Scientist: The target is the phosphocarrier protein HPr from Anaerococcus: MYEQKVTLTNEIGLHARPASIFIRAAVKFPCDITVEKNGRSYNAKSIMSVLSMSASNGDELIIRASGDSEEEAVKSLVEVIENKINNQ

The starting antibody Fv is: VH: QVQLVQSGAEVKKPGSSVKVSCKASGYTFTSSAISWVRQAPGQGLEYLGYIVPVNGLTNYNEKFKGRVTITADKSTSTAYMELSSLRSEDTAVYYCARLKQESVEALSMDVWGQGTMVTVSS VL: DVVMTQSPLSLPVTLGQPASISCRSSQSLLGSQGFSFLNWFQQRPGQSPRRLIYKGSDRSSGVPDRFSGSGSGTDFTLKISRVEAEDVGVYYCMQTTYAPYTFGQGTKLEIK

Colleague: All structures and binding effects here are computed predictions, not experimental findings.

Scientist: The first step combines H:N55Q, L:L30E and L:F37Y, numbered sequentially along the heavy (H:) and light (L:) chains, with target residues unprefixed. H:N55 hydrogen-bonds to the backbone of L51 and S52, L:F37 grazes R24, and L:L30 makes no lasting contact. How does binding compare with the start, our reference?

Colleague: It is predicted to be worse, so the reference stays. No reliable pose emerges. Glutamine may be too long for those hydrogen bonds, but its effect isn't isolated.

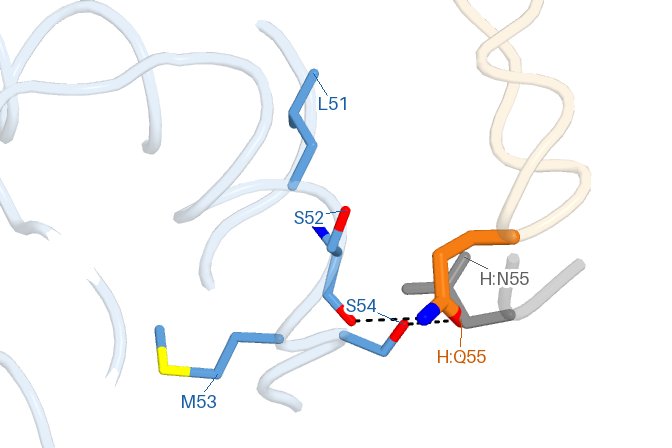
H:N55Q beside L51, S52, M53 and S54, with the old side chain gray, the new one orange and the target blue. Dashes in these pictures mark polar contacts in a single prediction; the text counts only contacts that most of the models share.

Scientist: Next come H:L57S, H:V104Y and H:L107I. H:L57 rests against H15 and L51, H:V104 shares a backbone hydrogen bond with I47, and H:L107 covers I47 and M48. Do these improve or spoil binding?

Colleague: They are expected to spoil it and are dropped. The pose is uncertain, though all three reshape residues facing largely hydrophobic surface.

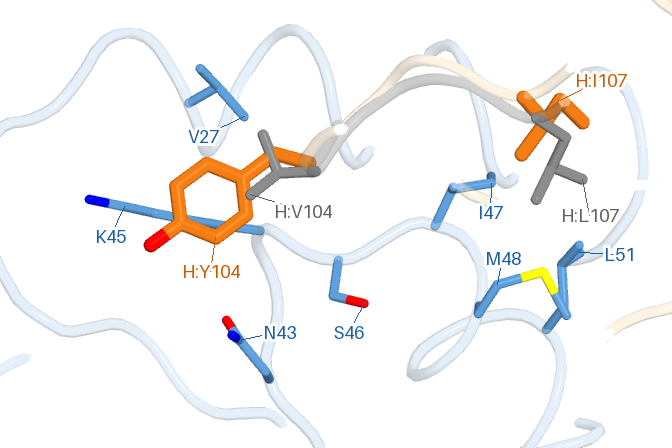
H:V104Y and H:L107I near V27, I47, M48 and L51.

Scientist: H:L107I, at I47 and M48, now comes with L:S32M and L:Y98F. L:S32 brushes R24 and V27, while L:Y98 lies against R17 and S20. Is affinity gained or lost?

Colleague: Predicted affinity falls sharply, and the reference stands. Without a dependable pose, the cause is unclear. Both steps containing H:L107I fare worse, but neither tests it alone.

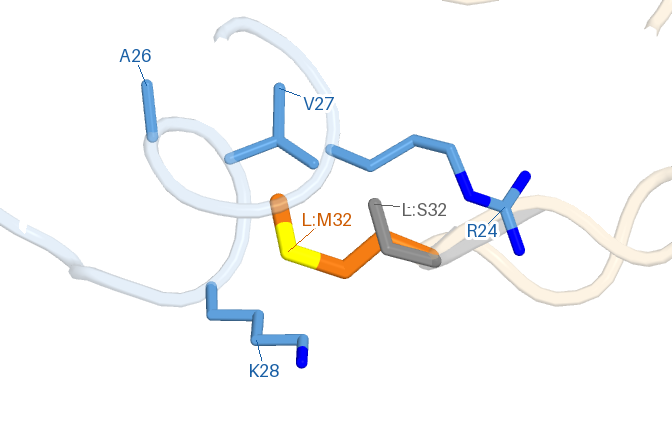
L:S32M overlaid on the reference pose, near R24, V27 and K28.

Scientist: Tell me plainly whether H:V104P helps or harms, given that valine's backbone bond to I47.

Colleague: It helps predicted binding and becomes the reference. The backbone bond survives, and new packing appears between H:Q101 and S46, L:S32 and K28, and L:Q33 and V27. Proline restricts the backbone, so it may hold CDR-H3 in a shape that fits.

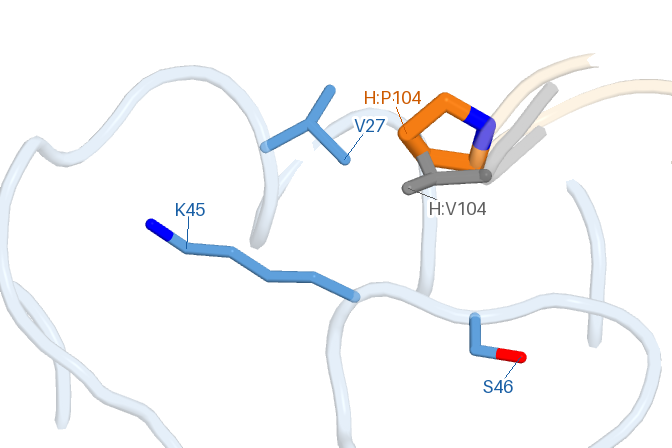
H:V104P beside V27, K45 and S46.

Scientist: L:T97, in CDR-L3, only skims S20 and R24. Does L:T97D sacrifice binding strength?

Colleague: Yes, modelled strength drops greatly, so threonine stays. Aspartate near arginine sounds attractive, but there is no trustworthy pose to explain the loss.

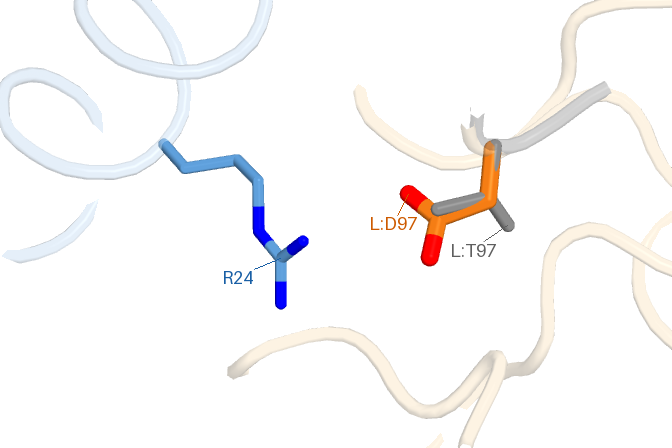
L:T97D overlaid on the reference pose, near R24.

Scientist: Are H:S31T, H:A106G and L:T96N likely to reinforce the interaction? H:S31 grazes M48, H:A106 grazes I47, and L:T96 has no consistent partner.

Colleague: Yes, it is predicted to strengthen, and all three join the reference. Their own contacts stay much the same. Elsewhere, L:Y98 gains a hydrogen bond to R17, while H:Q101 loses one to the I47 backbone, H:E105 leaves V27 and L:S32 leaves K28. These shifts don't readily explain the gain.

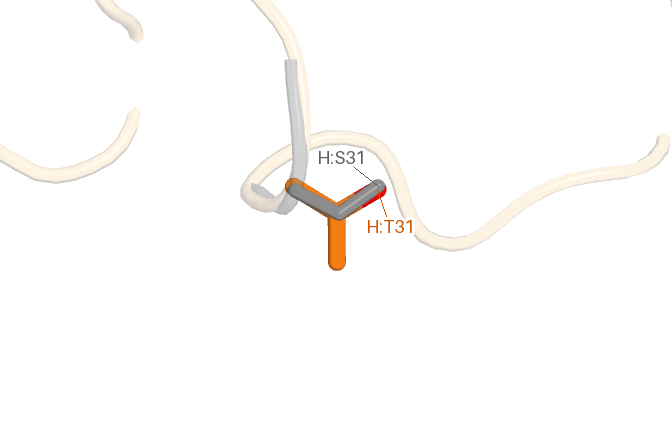
H:S31T, with no target residue close enough to draw.

Scientist: Now H:N55I with L:T97Y. H:N55 bonds to S54 as well as the L51 and S52 backbone, and L:T97 still skims S20 and R24. How does this compare?

Colleague: Computed binding is far worse, and neither is kept. The pose is unresolved. Isoleucine cannot make asparagine's side-chain hydrogen bonds, a plausible cost, though the bulky tyrosine could also contribute.

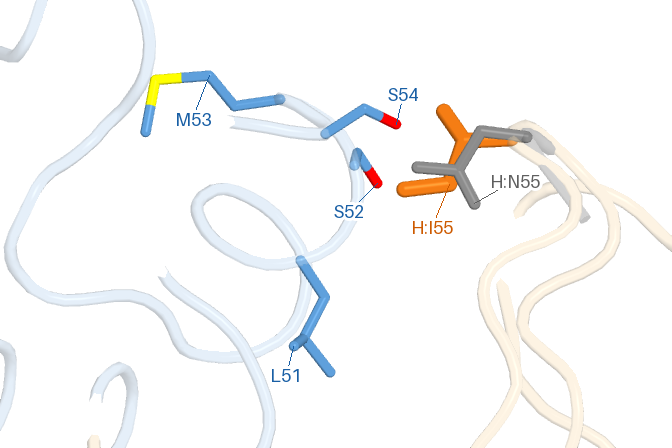
H:N55I overlaid on the reference pose, near L51, S52 and S54.

Scientist: This step pairs L:T97D with L:Y98I. The threonine lightly touches S20 and R24, and the tyrosine packs against R17 and hydrogen-bonds to it. Does the pair improve or spoil binding?

Colleague: It improves predicted binding and becomes the reference. L:D97 forms a salt bridge with R24, L:I98 has no stable contact, and H:Q101 regains its I47 backbone bond. Since L:T97D alone fares badly earlier, context seems decisive. Removing the tyrosine may let aspartate reach R24, but the three mutations adopted in between, including neighboring L:T96N, could matter too.

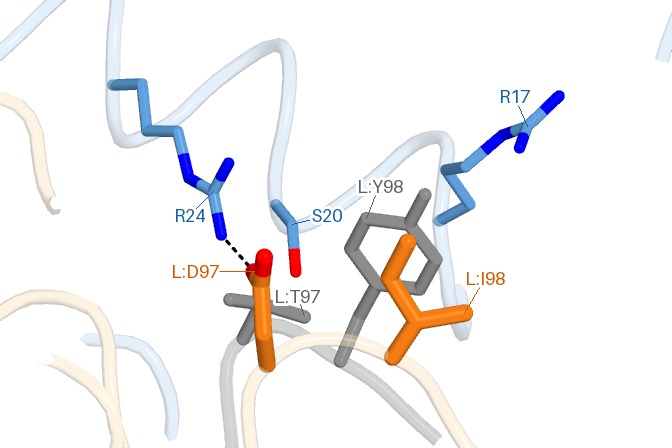
L:T97D and L:Y98I near R17, S20 and R24.

Scientist: H:G106 just brushes I47. Does H:G106L gain or lose affinity?

Colleague: Neither; predicted affinity is about the same, and glycine stays. Leucine also only brushes I47, so its bulk apparently adds little. H:Q101 loses its I47 backbone bond.

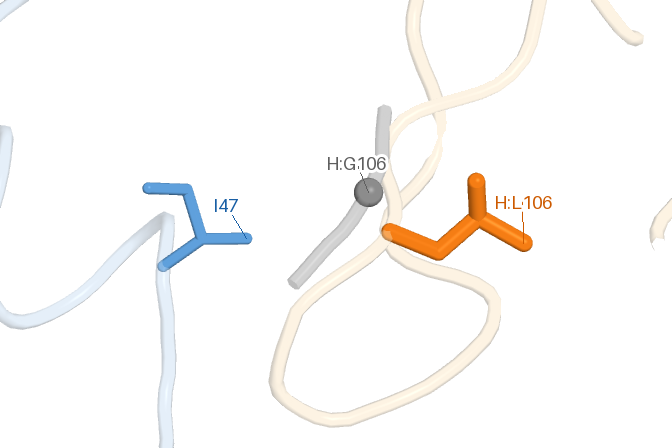
H:G106L beside I47.

Scientist: Do H:L57I and H:E105V help or harm? H:L57 sits against H15 and L51, and H:E105 packs against R24 and forms a salt bridge with it.

Colleague: They harm modelled binding and are set aside. H:I57 keeps H15 but loses L51, while H:V105 meets I23 and R24 without a charge to pair. L:D97 gains a backbone hydrogen bond to R24, but H:N55, H:Q101 and L:Q33 each lose a contact. The missing bridge and L51 packing are both plausible causes.

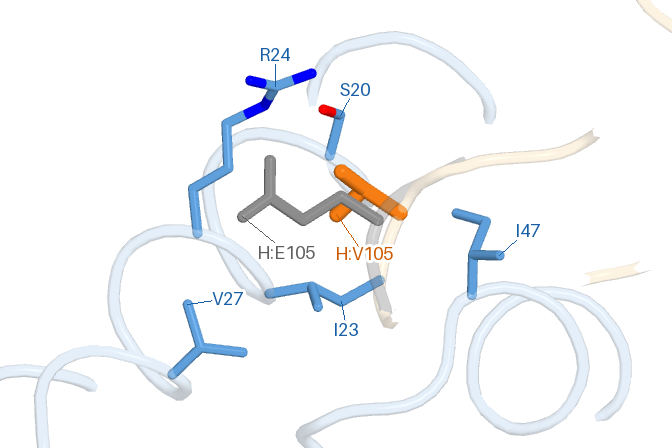
H:E105V near I23, R24 and V27.

Scientist: H:S32, in CDR-H1, hardly touches M48. Does H:S32I sacrifice strength?

Colleague: Yes, predicted strength falls, so serine stays. Isoleucine makes no more of M48, and H:Q101 loses its I47 backbone bond. That bond also disappears harmlessly with H:G106L, so the contacts leave this unexplained.

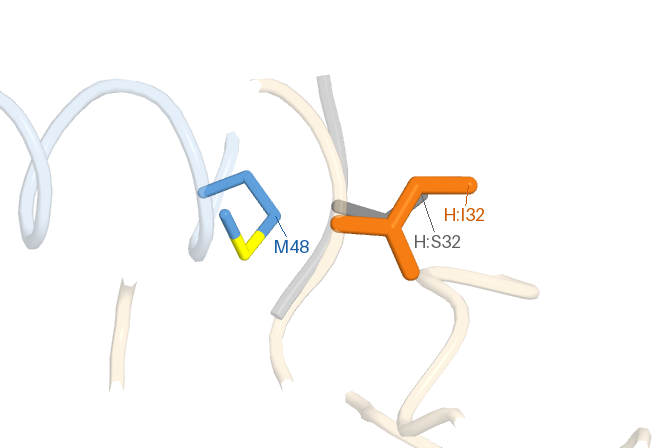
H:S32I beside M48.

Scientist: Is H:L57Y with L:D97E likely to reinforce the interaction? The leucine covers H15 and L51, and the aspartate pairs with R24.

Colleague: No, it is expected to stay about level, and the reference holds. Tyrosine keeps both contacts, L:E97 bridges to R17 and R24, and H:E105 picks up I23. Each replacement seems to preserve its predecessor's role, with no net benefit from the extra contacts.

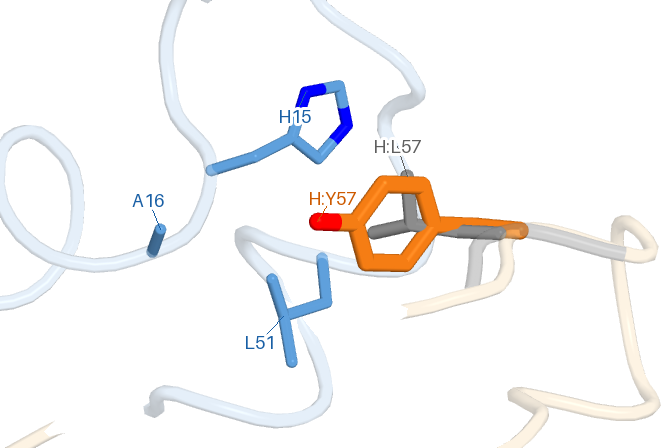
H:L57Y near H15, A16 and L51.

Scientist: Next are H:V52I, H:N55K and H:Q101S. H:V52 touches L51, and H:N55 bonds to L51, S52 and S54. H:Q101 lies along S46, I47 and M48, hydrogen-bonding to the serine and the backbone of the other two. How does binding compare?

Colleague: It is predicted to be far worse, so none is kept. H:I52 adds M48, but H:K55 loses the hydrogen bonds and brings positive charge near R40, while H:S101 scarcely reaches I47 and M48. H:V54's packing against S52 and H:E105's salt bridge also go. Lost hydrogen bonds and repulsion probably outweigh the added packing.

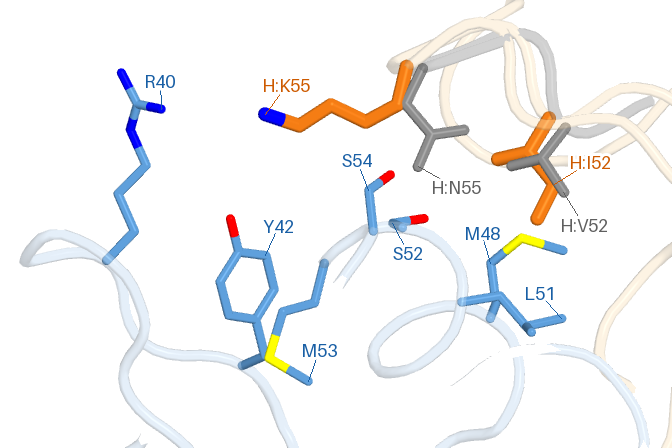
H:N55K and H:V52I near R40, M48, L51 and S52.

Scientist: Does H:L57N alone improve or spoil binding, where leucine meets H15 and L51?

Colleague: It spoils predicted binding, and leucine stays. Asparagine hydrogen-bonds to H15 but gives up L51. H:N59 and L:D97 gain contacts, while H:N55 and H:Q101 lose some. Reaching L51 seems important: the tyrosine variant does so and holds level, whereas the isoleucine and asparagine variants don't, and serine is probably too short.

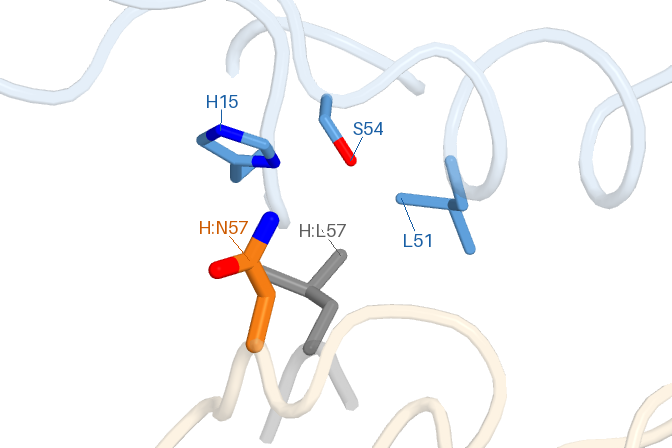
H:L57N near H15, L51 and S54.

Scientist: Consider H:S32W, H:V52N and H:E105M. The old residues respectively graze M48, pack against L51 and bridge to R24. Is affinity gained or lost?

Colleague: Computed affinity is lost, and the reference remains. The binder adopts a different pose, with H:W32 on M1 and S66, H:N52 bonding to E3 and the M1 backbone, and H:M105 on T34, S41, Y42 and N43. Giving up both hydrophobic packing and a charge pair may disfavor the original placement.

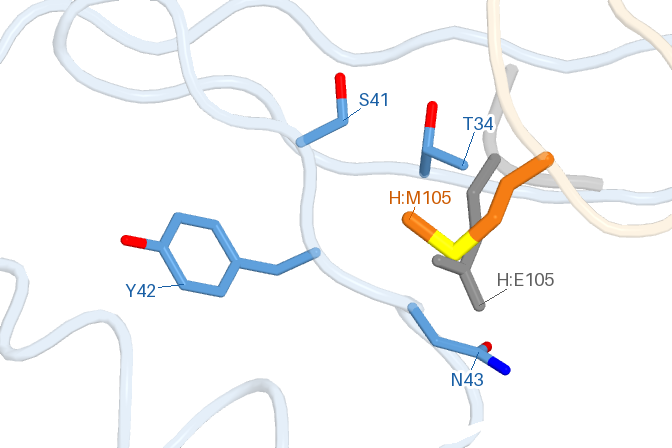
H:E105M near T34, S41, Y42 and N43, with the old binder laid onto the new pose.

Scientist: Which design is best overall?

Colleague: The one carrying H:S31T, H:V104P, H:A106G, L:T96N, L:T97D and L:Y98I. It has a confidently modelled interface and is predicted to bind far better than the start: VH: QVQLVQSGAEVKKPGSSVKVSCKASGYTFTTSAISWVRQAPGQGLEYLGYIVPVNGLTNYNEKFKGRVTITADKSTSTAYMELSSLRSEDTAVYYCARLKQESPEGLSMDVWGQGTMVTVSS VL: DVVMTQSPLSLPVTLGQPASISCRSSQSLLGSQGFSFLNWFQQRPGQSPRRLIYKGSDRSSGVPDRFSGSGSGTDFTLKISRVEAEDVGVYYCMQNDIAPYTFGQGTKLEIK

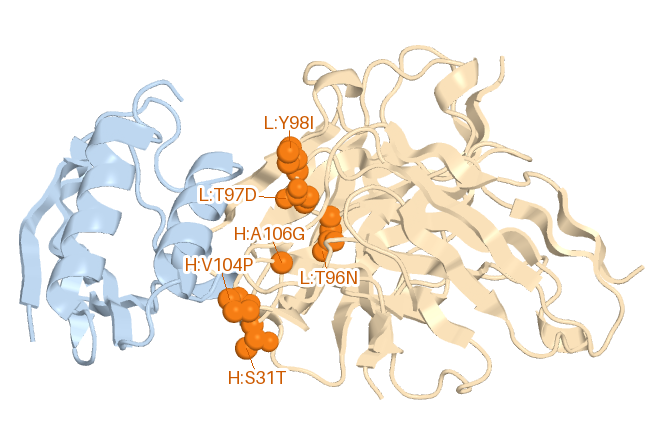
The final complex, with the target pale blue, the binder pale orange and side chains differing from the start as orange spheres.

Scientist: What does this target want from a binder?

Colleague: The predictions favor hydrophobic cover for I47, M48 and L51, supplied by H:L107, H:V52 and H:L57, alongside hydrogen bonds from the amides of H:N55 and H:Q101 to the target's backbone. Proline at H:104 is the one individually isolated gain. Around R24 they favor acidic side chains at H:105 and L:97, though aspartate at L:97 is favored only alongside other changes, including L:Y98I.

They disfavor variants that replace those amides, put positive charge near R40, lose the reach from H:57 to L51, or add bulk at H:32.